# Nanobody replacements against a DUF1987 protein

The target was a DUF1987 domain-containing protein from Bacteroidota.

Target sequence: MNKLFISPAKGTFGIHFDPKRGIFEISGNSFPPNAMEFFEPIVEWVNKFLSDEPKAPISIVFKVNYFNTSSSKYIYKILELFHKNHEKFNNVKLIWHTHDSEDELYEDWRSLIQDLDIPHEVVYKE

Starting nanobody, numbered sequentially along the chain: EVQLQESGGGLVQAGGSLRLSCAASGRTFSARGMGWFRQAPGKEREFVAEIMLRRGRTYYADSVKGRFTISRDNAKNTVYLQMNSLKPEDTAVYYCAAEWLYGGATIYWGQGTQVTVSS

The predicted pose of the binder on its target:
């Protein structure tokens, strides 16, 4: 399966999903005018990737500065799809990159995903 | 159990201004953010602006940046959208939204208020 690459823009996430390495990076800001238009191709790609029920390790990396109300729904939808694979194979982890100790978005992100039993870790700036 | 009531819509000439209000009742202090979306006839609802309620950070769609300002009056549990330099393309029903994050996202919507910008 080919990589999914979307260049970051001012109001839409950068996406770099590498199925061979099992590294799935989401970066930047998300407040697209139409969240369905931006996210549905990503959801479709993820569905296709997970349809093979991959067992190799999967890391989902968040280098995110902001996501709006409509983006929250799609972030959760994507992670819910990976959570189903994790329930089968225990092969998914989440990685949150933070810039400082006052990362209010990290707390929002944790609240968003708190019902998904996926291990996560935090990486601080170097 | 959260209710959002919008007001301030109406008919205005291009170049004019309107101020929308969204009064929230119920538990608003735990909301992540409140904001505005709009829907023109035959189109899907699109993002306009959002204010994060913890620290007051604001975000705007490119189409309105520099013309619209979102703000909050904590004492009144009210969010405002000041709309300046209005264009015919701003014509839409404007919806207030409030979001809670707790194992997914819960979004409450207002009933909408019509804004019509004539040329």
């Amino acid at each position: 399966m080919n990589k999914l690459f979307i260049s970051p823009a001012k109001g839409t996430f950068g996406i770099h999903f590498d199925p061979k390495r099992g590294i799935f990076e989401i970066s930047g800001n998300s407040f697209p005018p139409n969240a369905m238009e931006f996210f549905e191709p990503i959801v479709e790609w993820v569905n296709k990737f997970l349809s093979d029920e991959p067992k190799a390790p999967i890391s989902i990396v968040f280098k995110v500065n902001y996501f709006n109300t409509s983006s929250s729904k799609y972030i959760y939808k994507i992670l819910e799809l990976f959570h189903k694979n994790h329930e089968k194979f225990n092969n998914v982890k989440l990685i949150w990159h933070t810039h400082d100790s006052e990362d209010e978005l990290y707390e929002d992100w944790r609240s968003l995903i708190q019902d998904l039993d996926i291990p996560h870790e935090v990486v601080y700036k170097e | 159990e959260v209710q959002l009531q919008e007001s301030g819509g109406g008919l205005v000439q291009a170049g004019g201004s309107l101020r929308l209000s969204c009064a929230a009742s119920g538990r608003t202090f735990s909301a992540r953010g409140m904001g505005w979306f709009r829907q023109a006839p035959g189109k899907e609802r699109e993002f306009v602006a959002e204010i994060m309620l913890r620290r007051g950070r604001t975000y705007y769609a490119d189409s309105v940046k520099g013309r619209f300002t979102i703000s909050r009056d904590n004492a009144k549990n009210t969010v405002y959208l000041q709309m300046n330099s209005l264009k015919p393309e701003d014509t839409a029903v404007y919806y207030c939204a409030a979001e809670w994050l707790y194992g997914g996202a819960t979004i409450y919507w207002g009933q909408g208020t019509q804004v019509t910008v004539s040329s």

All structures and binding effects here were computed, and would need confirming by experiment.

## Trial 1: Met52Arg/Ile107Phe

The starting nanobody served as the reference, the best design so far. Its Met52, in CDR2, lay against target Tyr66, and Ile107, in CDR3, against target Thr69. Met52Arg/Ile107Phe was a much poorer predicted binder and was dropped. No reliable complex emerged, so contacts could not show which replacement was responsible.

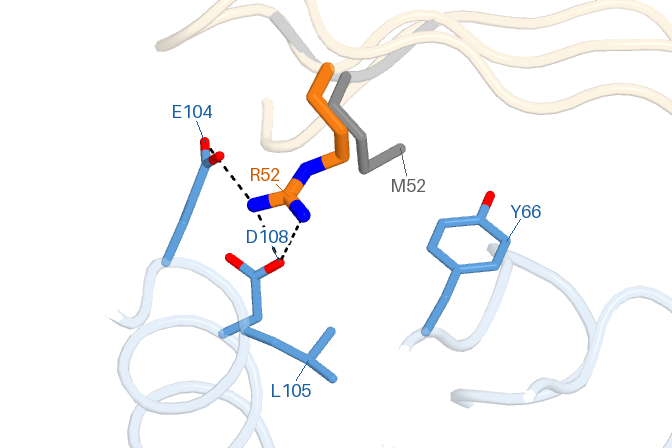
Met52Arg near target Tyr66, Glu104 and Asp108, with the old side chain gray, the new one orange and target residues blue. In every panel, a dashed line is a polar contact in that particular model; the discussion ignores those that don't recur across predictions.

## Trial 2: Tyr59Phe/Tyr102Ser/Gly103Gln/Gly104Thr

CDR2 Tyr59 touched target Tyr66. In CDR3, Tyr102 rested on target Gln114, while Gly103 and Gly104 made backbone-to-backbone hydrogen bonds with target Ser111 and Leu112, respectively. Replacing all four was computed to be strongly unfavorable. The binding mode became uncertain; possibly the loop needed glycine's flexibility to meet the target backbone.

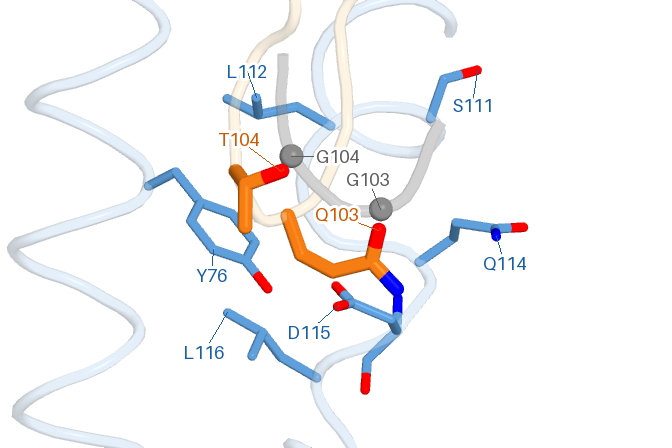
Gly103Gln and Gly104Thr, overlaid on the reference pose near target Tyr76, Ser111 and Leu112.

## Trial 3: Tyr59Asn/Leu101Tyr

Binder Tyr59 contacted target Tyr66, and CDR3 Leu101 sat against the target's helical residues Asp108, Ser111 and Leu112. The variant was expected to be a far weaker binder. Asn59 reached target Phe31 as well as Tyr66, and Tyr101 added target Phe67 and Ser72 to the leucine's partners. These broader contacts did not explain the loss.

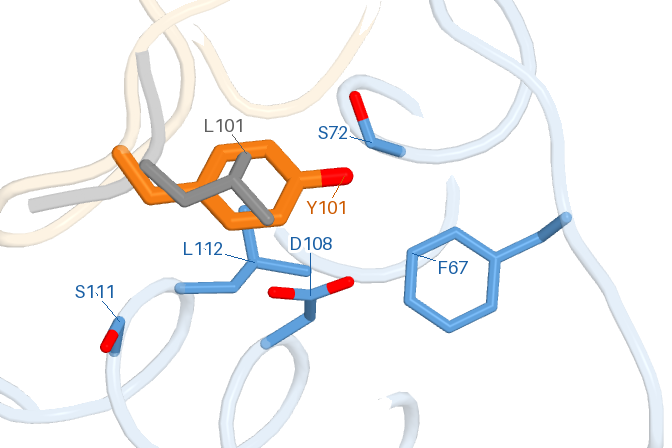
Leu101Tyr among target Phe67, Ser72, Asp108, Ser111 and Leu112.

## Trial 4: Arg55Thr/Leu101Asn

CDR2 Arg55 formed salt bridges with target Glu102 and Glu104, while Leu101 covered the target helix around Leu112. This pair of replacements gave a much poorer predicted binder. Neither new residue held a lasting contact, and the salt bridge from framework Asp62 to target Lys10 disappeared. Losing a complementary charge, a hydrophobic contact or both was the likely cause.

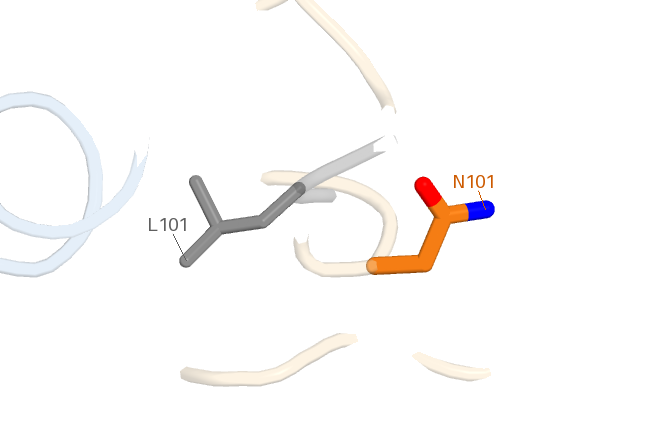
Leu101Asn, with the old binder overlaid on the new pose and no target residue near enough to draw.

## Trial 5: Glu99Leu/Gly104Tyr

In CDR3, Glu99 touched target Thr69 and hydrogen-bonded to Ser72, and Gly104 paired with the backbone of target Leu112. The replacements were computed to be highly unfavorable, and the nanobody could not be placed reliably. Leucine's side chain cannot hydrogen-bond, and tyrosine may have crowded the loop, but the effects were not separated.

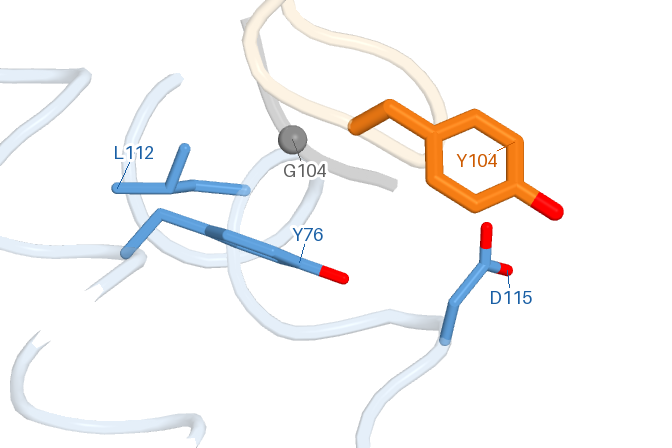
Gly104Tyr beside target Tyr76, Leu112 and Asp115.

## Trial 6: Leu101Phe/Ile107Phe

Aromatic rings replaced binder Leu101, which touched target Asp108, Ser111 and Leu112, and Ile107, which touched target Thr69. A far weaker binder was expected. With no dependable model of the complex, a shape mismatch at one of the rings remained only a possibility.

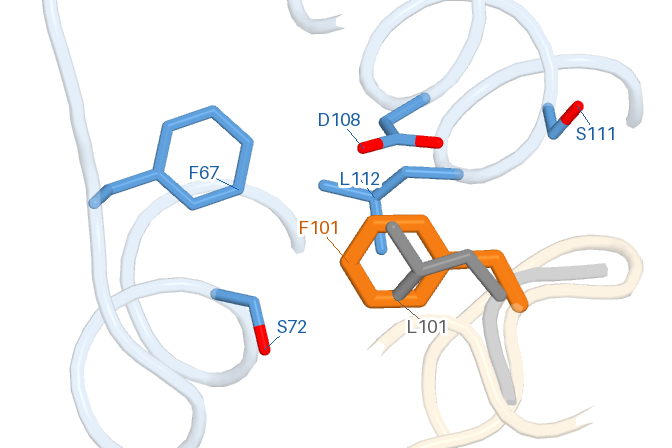
Leu101Phe with target Phe67, Ser72, Asp108 and Leu112.

## Trial 7: Tyr59Ile/Gly104Val

Branched hydrophobic residues replaced Tyr59, next to target Tyr66, and Gly104, bonded to the backbone of target Leu112. The result was a much poorer predicted binder. Ile59 contacted target Phe31 and Tyr66, and binder Arg57 gained contacts with target Asn65 and Tyr66. Val104 met target Tyr76 but lacked the glycine's backbone bond, a loss that may have outweighed those gains.

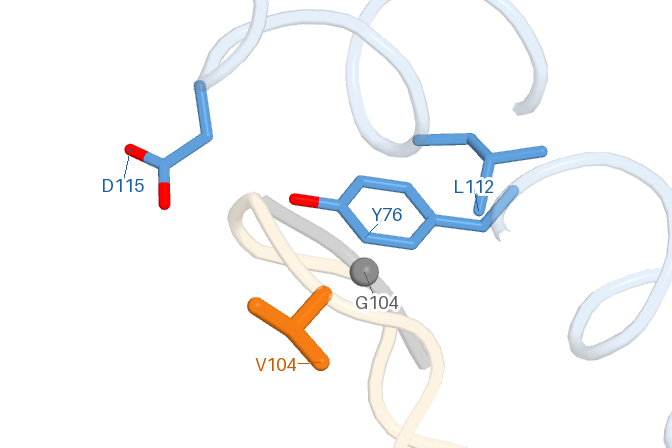
Gly104Val near target Tyr76, Leu112 and Asp115.

## Trial 8: Met52Arg/Glu99Leu/Ala105Phe/Ile107Leu

Binder Met52 lay on target Tyr66, Glu99 and Ile107 shared target Thr69, and CDR3 Ala105 only grazed target Ser72 and Leu112. The combination was computed to be very unfavorable and had no well-defined binding mode. As in trial 5, removing Glu99's hydrogen bond to target Ser72 may have contributed.

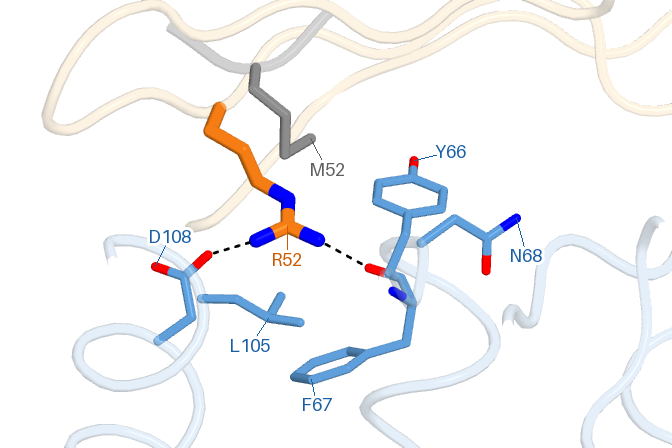
Met52Arg with target Tyr66, Phe67, Asn68 and Asp108.

## Trial 9: Met52Arg/Ile107Glu

Charged residues replaced binder Met52 and Ile107, the nonpolar partners of target Tyr66 and Thr69. This variant was expected to be a much weaker binder, leaving the starting design as the reference. Arg52 formed salt bridges with target Glu104 and Asp108, and Glu107 with target Lys73. However, framework Phe37 lost target Thr69, and Asp62 lost target Lys10. The new charge pairs may not have repaid those losses and the cost of shedding water.

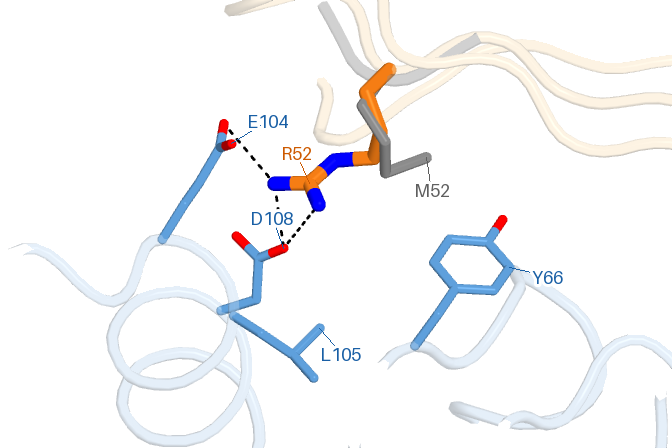
Met52Arg beside target Tyr66, Glu104, Leu105 and Asp108.

## Trial 10: Phe29Asp/Met52Arg/Tyr59Val/Tyr102Ser

CDR1 Phe29 had no stable target contact, Met52 and Tyr59 both touched target Tyr66, and Tyr102 lay on target Gln114. The variant was a better predicted binder and became the reference.

Arg52 kept target Tyr66, unlike in trial 9, while forming salt bridges with Glu104 and Asp108. Val59 fitted against target Phe31 and Tyr66, Ser102 hydrogen-bonded to target Gln114, and Asp29 remained unengaged. Binder Arg57 also picked up target Tyr66 and the Asn65 backbone. Arginine's long chain and positive tip plausibly suited an aromatic ring bordered by acids, but its earlier combinations had fared badly, and no single replacement could be credited.

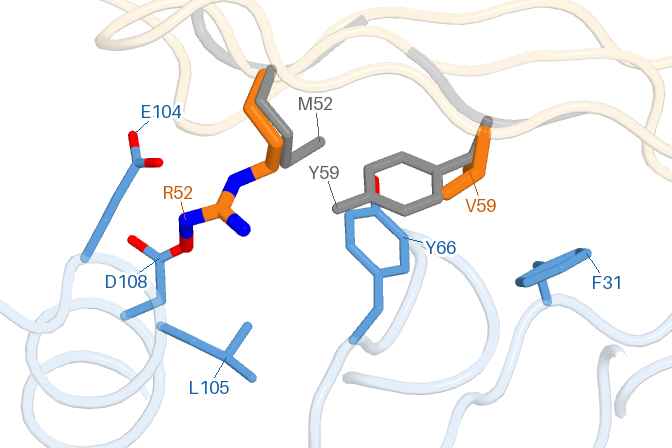
Met52Arg and Tyr59Val with target Phe31, Tyr66, Glu104 and Asp108.

## Trial 11: Trp100Tyr/Ile107Phe

In the new reference, CDR3 Trp100 made no persistent target contact, and Ile107 touched target Thr69. Replacing both was computed to be strongly unfavorable. Tyr100 found no partner, Phe107 covered target Thr69 and Ser70, and binder Ala105 lost target Ser72. These small shifts hardly explained the drop, though Trp100 may have supported the loop's shape.

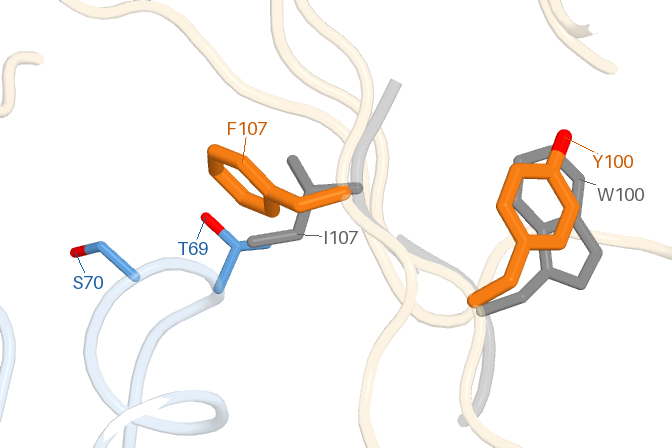
Ile107Phe and Trp100Tyr with target Thr69 and Ser70.

## Trial 12: Glu50Arg/Leu101Phe

CDR2 Glu50 hydrogen-bonded to target Tyr66 and Thr69 and lay against Asn68, while Leu101 met target Asp108, Ser111 and Leu112. The pair produced a far poorer predicted binder with no trustworthy placement. Reversing the charge at position 50 probably disrupted its hydrogen bonds, although Leu101Phe could also have been responsible.

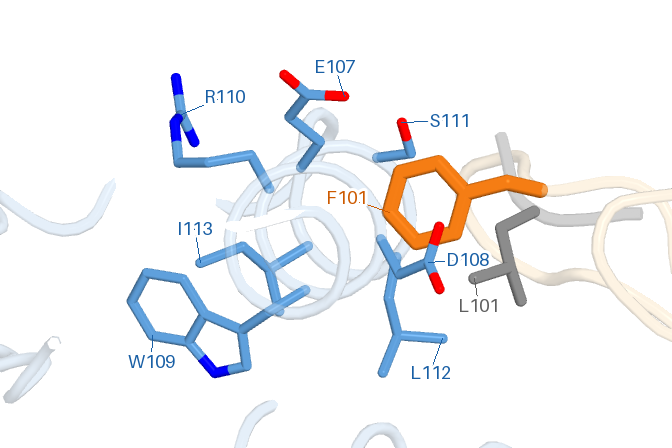
Leu101Phe, overlaid on the reference pose beside target Asp108, Ser111 and Leu112.

## Trial 13: Arg57Asn/Ser102Gln/Gly104Arg/Ile107His

CDR2 Arg57 engaged target Asn65 and Tyr66. Binder Ser102 and Gly104 hydrogen-bonded to target Gln114 and Leu112, respectively, and Ile107 touched target Thr69. A much weaker binder was expected from these replacements. Asn57 disengaged, Gln102 merely brushed the target, and Arg104 traded the backbone bond for contact with target Tyr76. His107 bonded to the target's Thr69 backbone and touched Lys73, apparently too little to compensate.

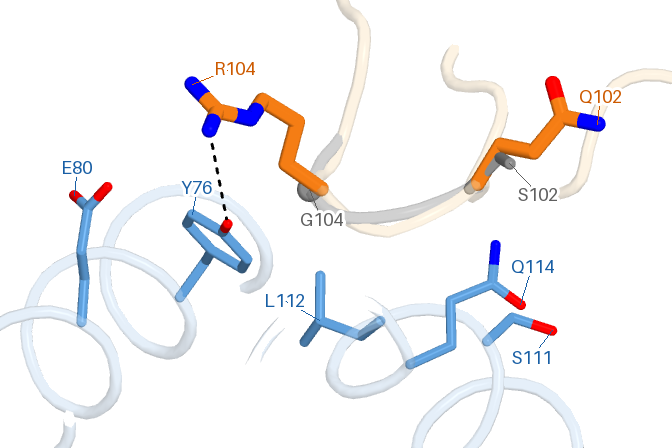
Gly104Arg and Ser102Gln near target Tyr76, Leu112 and Gln114.

## Trial 14: Arg52Met/Arg54Asn/Arg57Val/Gly103Ser

In CDR2, Arg52 paired with target Glu104 and Asp108, Arg54 with target Glu107, and Arg57 with the target's Asn65 backbone. Gly103 bonded to target Ser111. The set was computed to be unfavorable, though less severely than the earlier rejected trials. Those arginine interactions vanished, while Met52 and Val57 still touched target Tyr66. Ser103 kept the backbone bond and hydrogen-bonded to target Gln114 in place of Ser102. Reduced charge complementarity was the likeliest explanation.

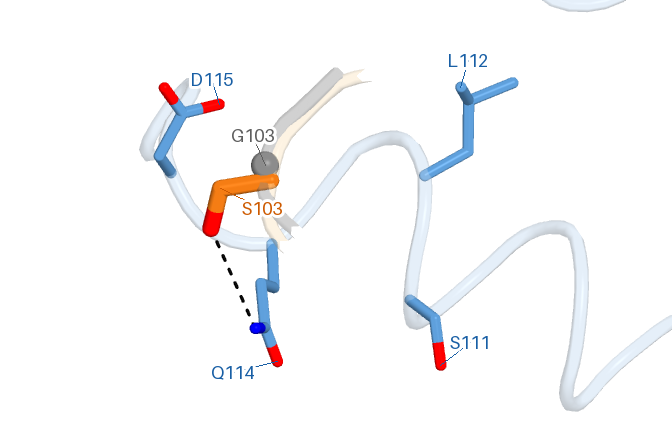
Gly103Ser beside target Ser111, Gln114 and Asp115.

## Trial 15: Leu53Arg/Ile107Phe

CDR2 Leu53 had no consistent target partner, and Ile107 rested on target Thr69. This variant was expected to be a stronger binder and replaced the trial 10 design as the reference.

Phe107 spanned target Thr69 and Ser70. Binder Arg32 and Glu99 gained hydrogen bonds to Thr69, and the Gly104 backbone took over target Ser72 from Glu99. Arg53 made no lasting contact, but might have added long-range attraction to the acidic patch. Because Phe107 had made the same contacts in trial 11, its packing alone could not explain the gain.

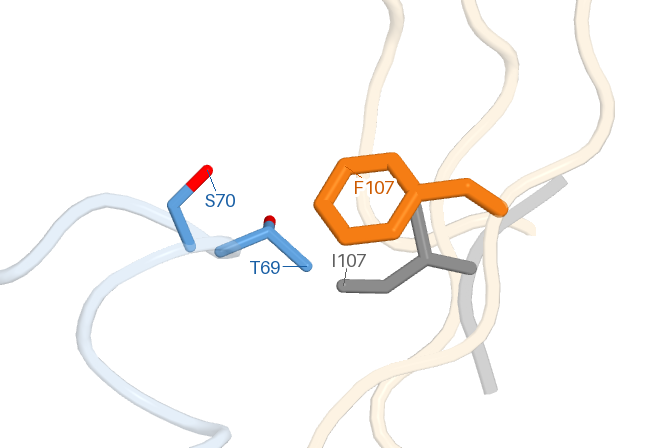
Ile107Phe against target Thr69 and Ser70.

## Trial 16: Arg55Ser/Val59Arg/Leu101Gln/Phe107Val

Binder Arg55 formed a salt bridge with target Glu102. Val59 touched target Phe31 and Tyr66, Leu101 touched target Asp108 and Leu112, and Phe107 covered target Thr69 and Ser70. Replacing them gave a much poorer predicted binder whose orientation was unresolved. Removing a salt bridge while altering several nonpolar contacts probably left too little support.

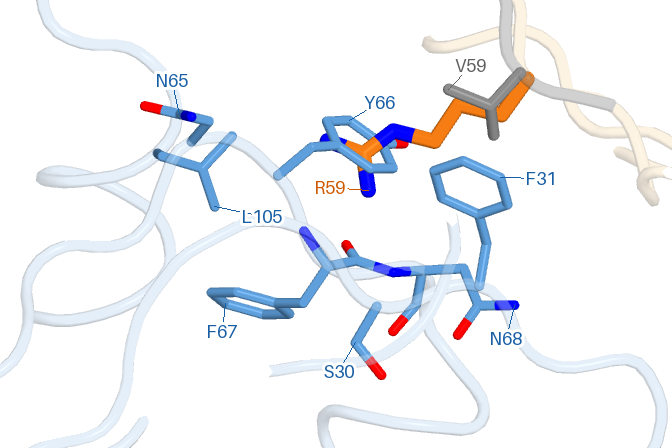
Val59Arg, overlaid on the reference pose near target Phe31, Asn65 and Tyr66.

## Trial 17: Val59Tyr/Phe107Leu

Val59, against target Phe31 and Tyr66, reverted to tyrosine, and Phe107, against target Thr69 and Ser70, became leucine. The pair was computed to be highly unfavorable and was discarded. No convincing complex was obtained. Tyrosine had been accommodated in the starting design, so either it no longer fitted or leucine was an inadequate substitute for the ring, or perhaps both.

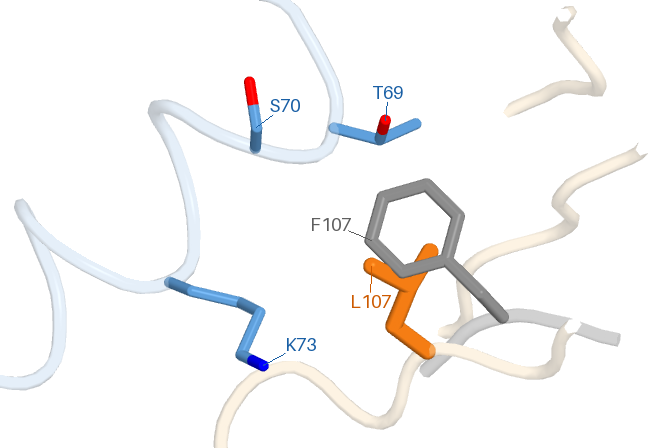
Phe107Leu near target Thr69, Ser70 and Lys73.

## Final design

The best design came from trial 15. It carried Phe29Asp/Met52Arg/Leu53Arg/Tyr59Val/Tyr102Ser/Ile107Phe, had a confidently modelled interface and was a far better predicted binder than the start.

Final sequence: EVQLQESGGGLVQAGGSLRLSCAASGRTDSARGMGWFRQAPGKEREFVAEIRRRRGRTVYADSVKGRFTISRDNAKNTVYLQMNSLKPEDTAVYYCAAEWLSGGATFYWGQGTQVTVSS

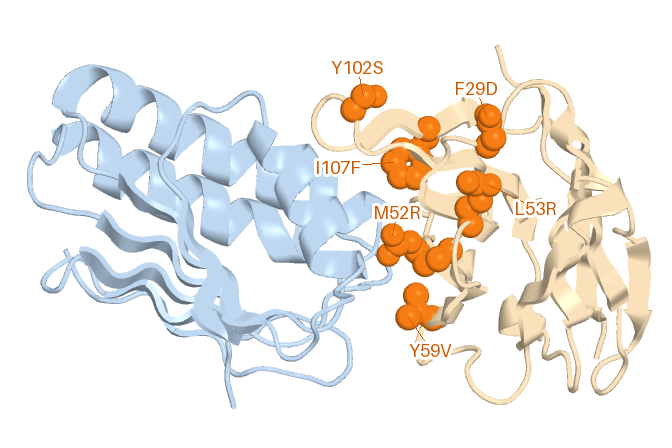
The final complex, with the target pale blue, the binder pale orange and side chains that differ from the start as orange spheres.

## What the predictions favored

The predictions favored positive charge facing the target's acidic patch. Binder Arg32 and Arg52 paired with target Asp108, Arg54 with target Glu107, and Arg55 with target Glu102. Around target Thr69 they favored hydrogen-bonding side chains, supplied by binder Arg32, Glu50 and Glu99.

Nonpolar contacts appeared to depend on shape. The preferred design placed a compact Val59 against target Phe31 and Tyr66, Leu101 against target Asp108 and Leu112, and Phe107 over target Thr69 and Ser70. Framework Phe47 covered target Phe31, Pro33 and Asn68, while the backbone of Gly104 reached target Ser72.

The predictions argued against replacing binder Leu101 or Gly104, since every such variant was a much poorer predicted binder. The same held, on fewer examples, for Glu50, Arg55 and Glu99. Because replacements always came in groups, these preferences remained inferences. Even Arg52 and Phe107 were favored only in particular combinations, and extra contacts alone did not ensure stronger predicted binding.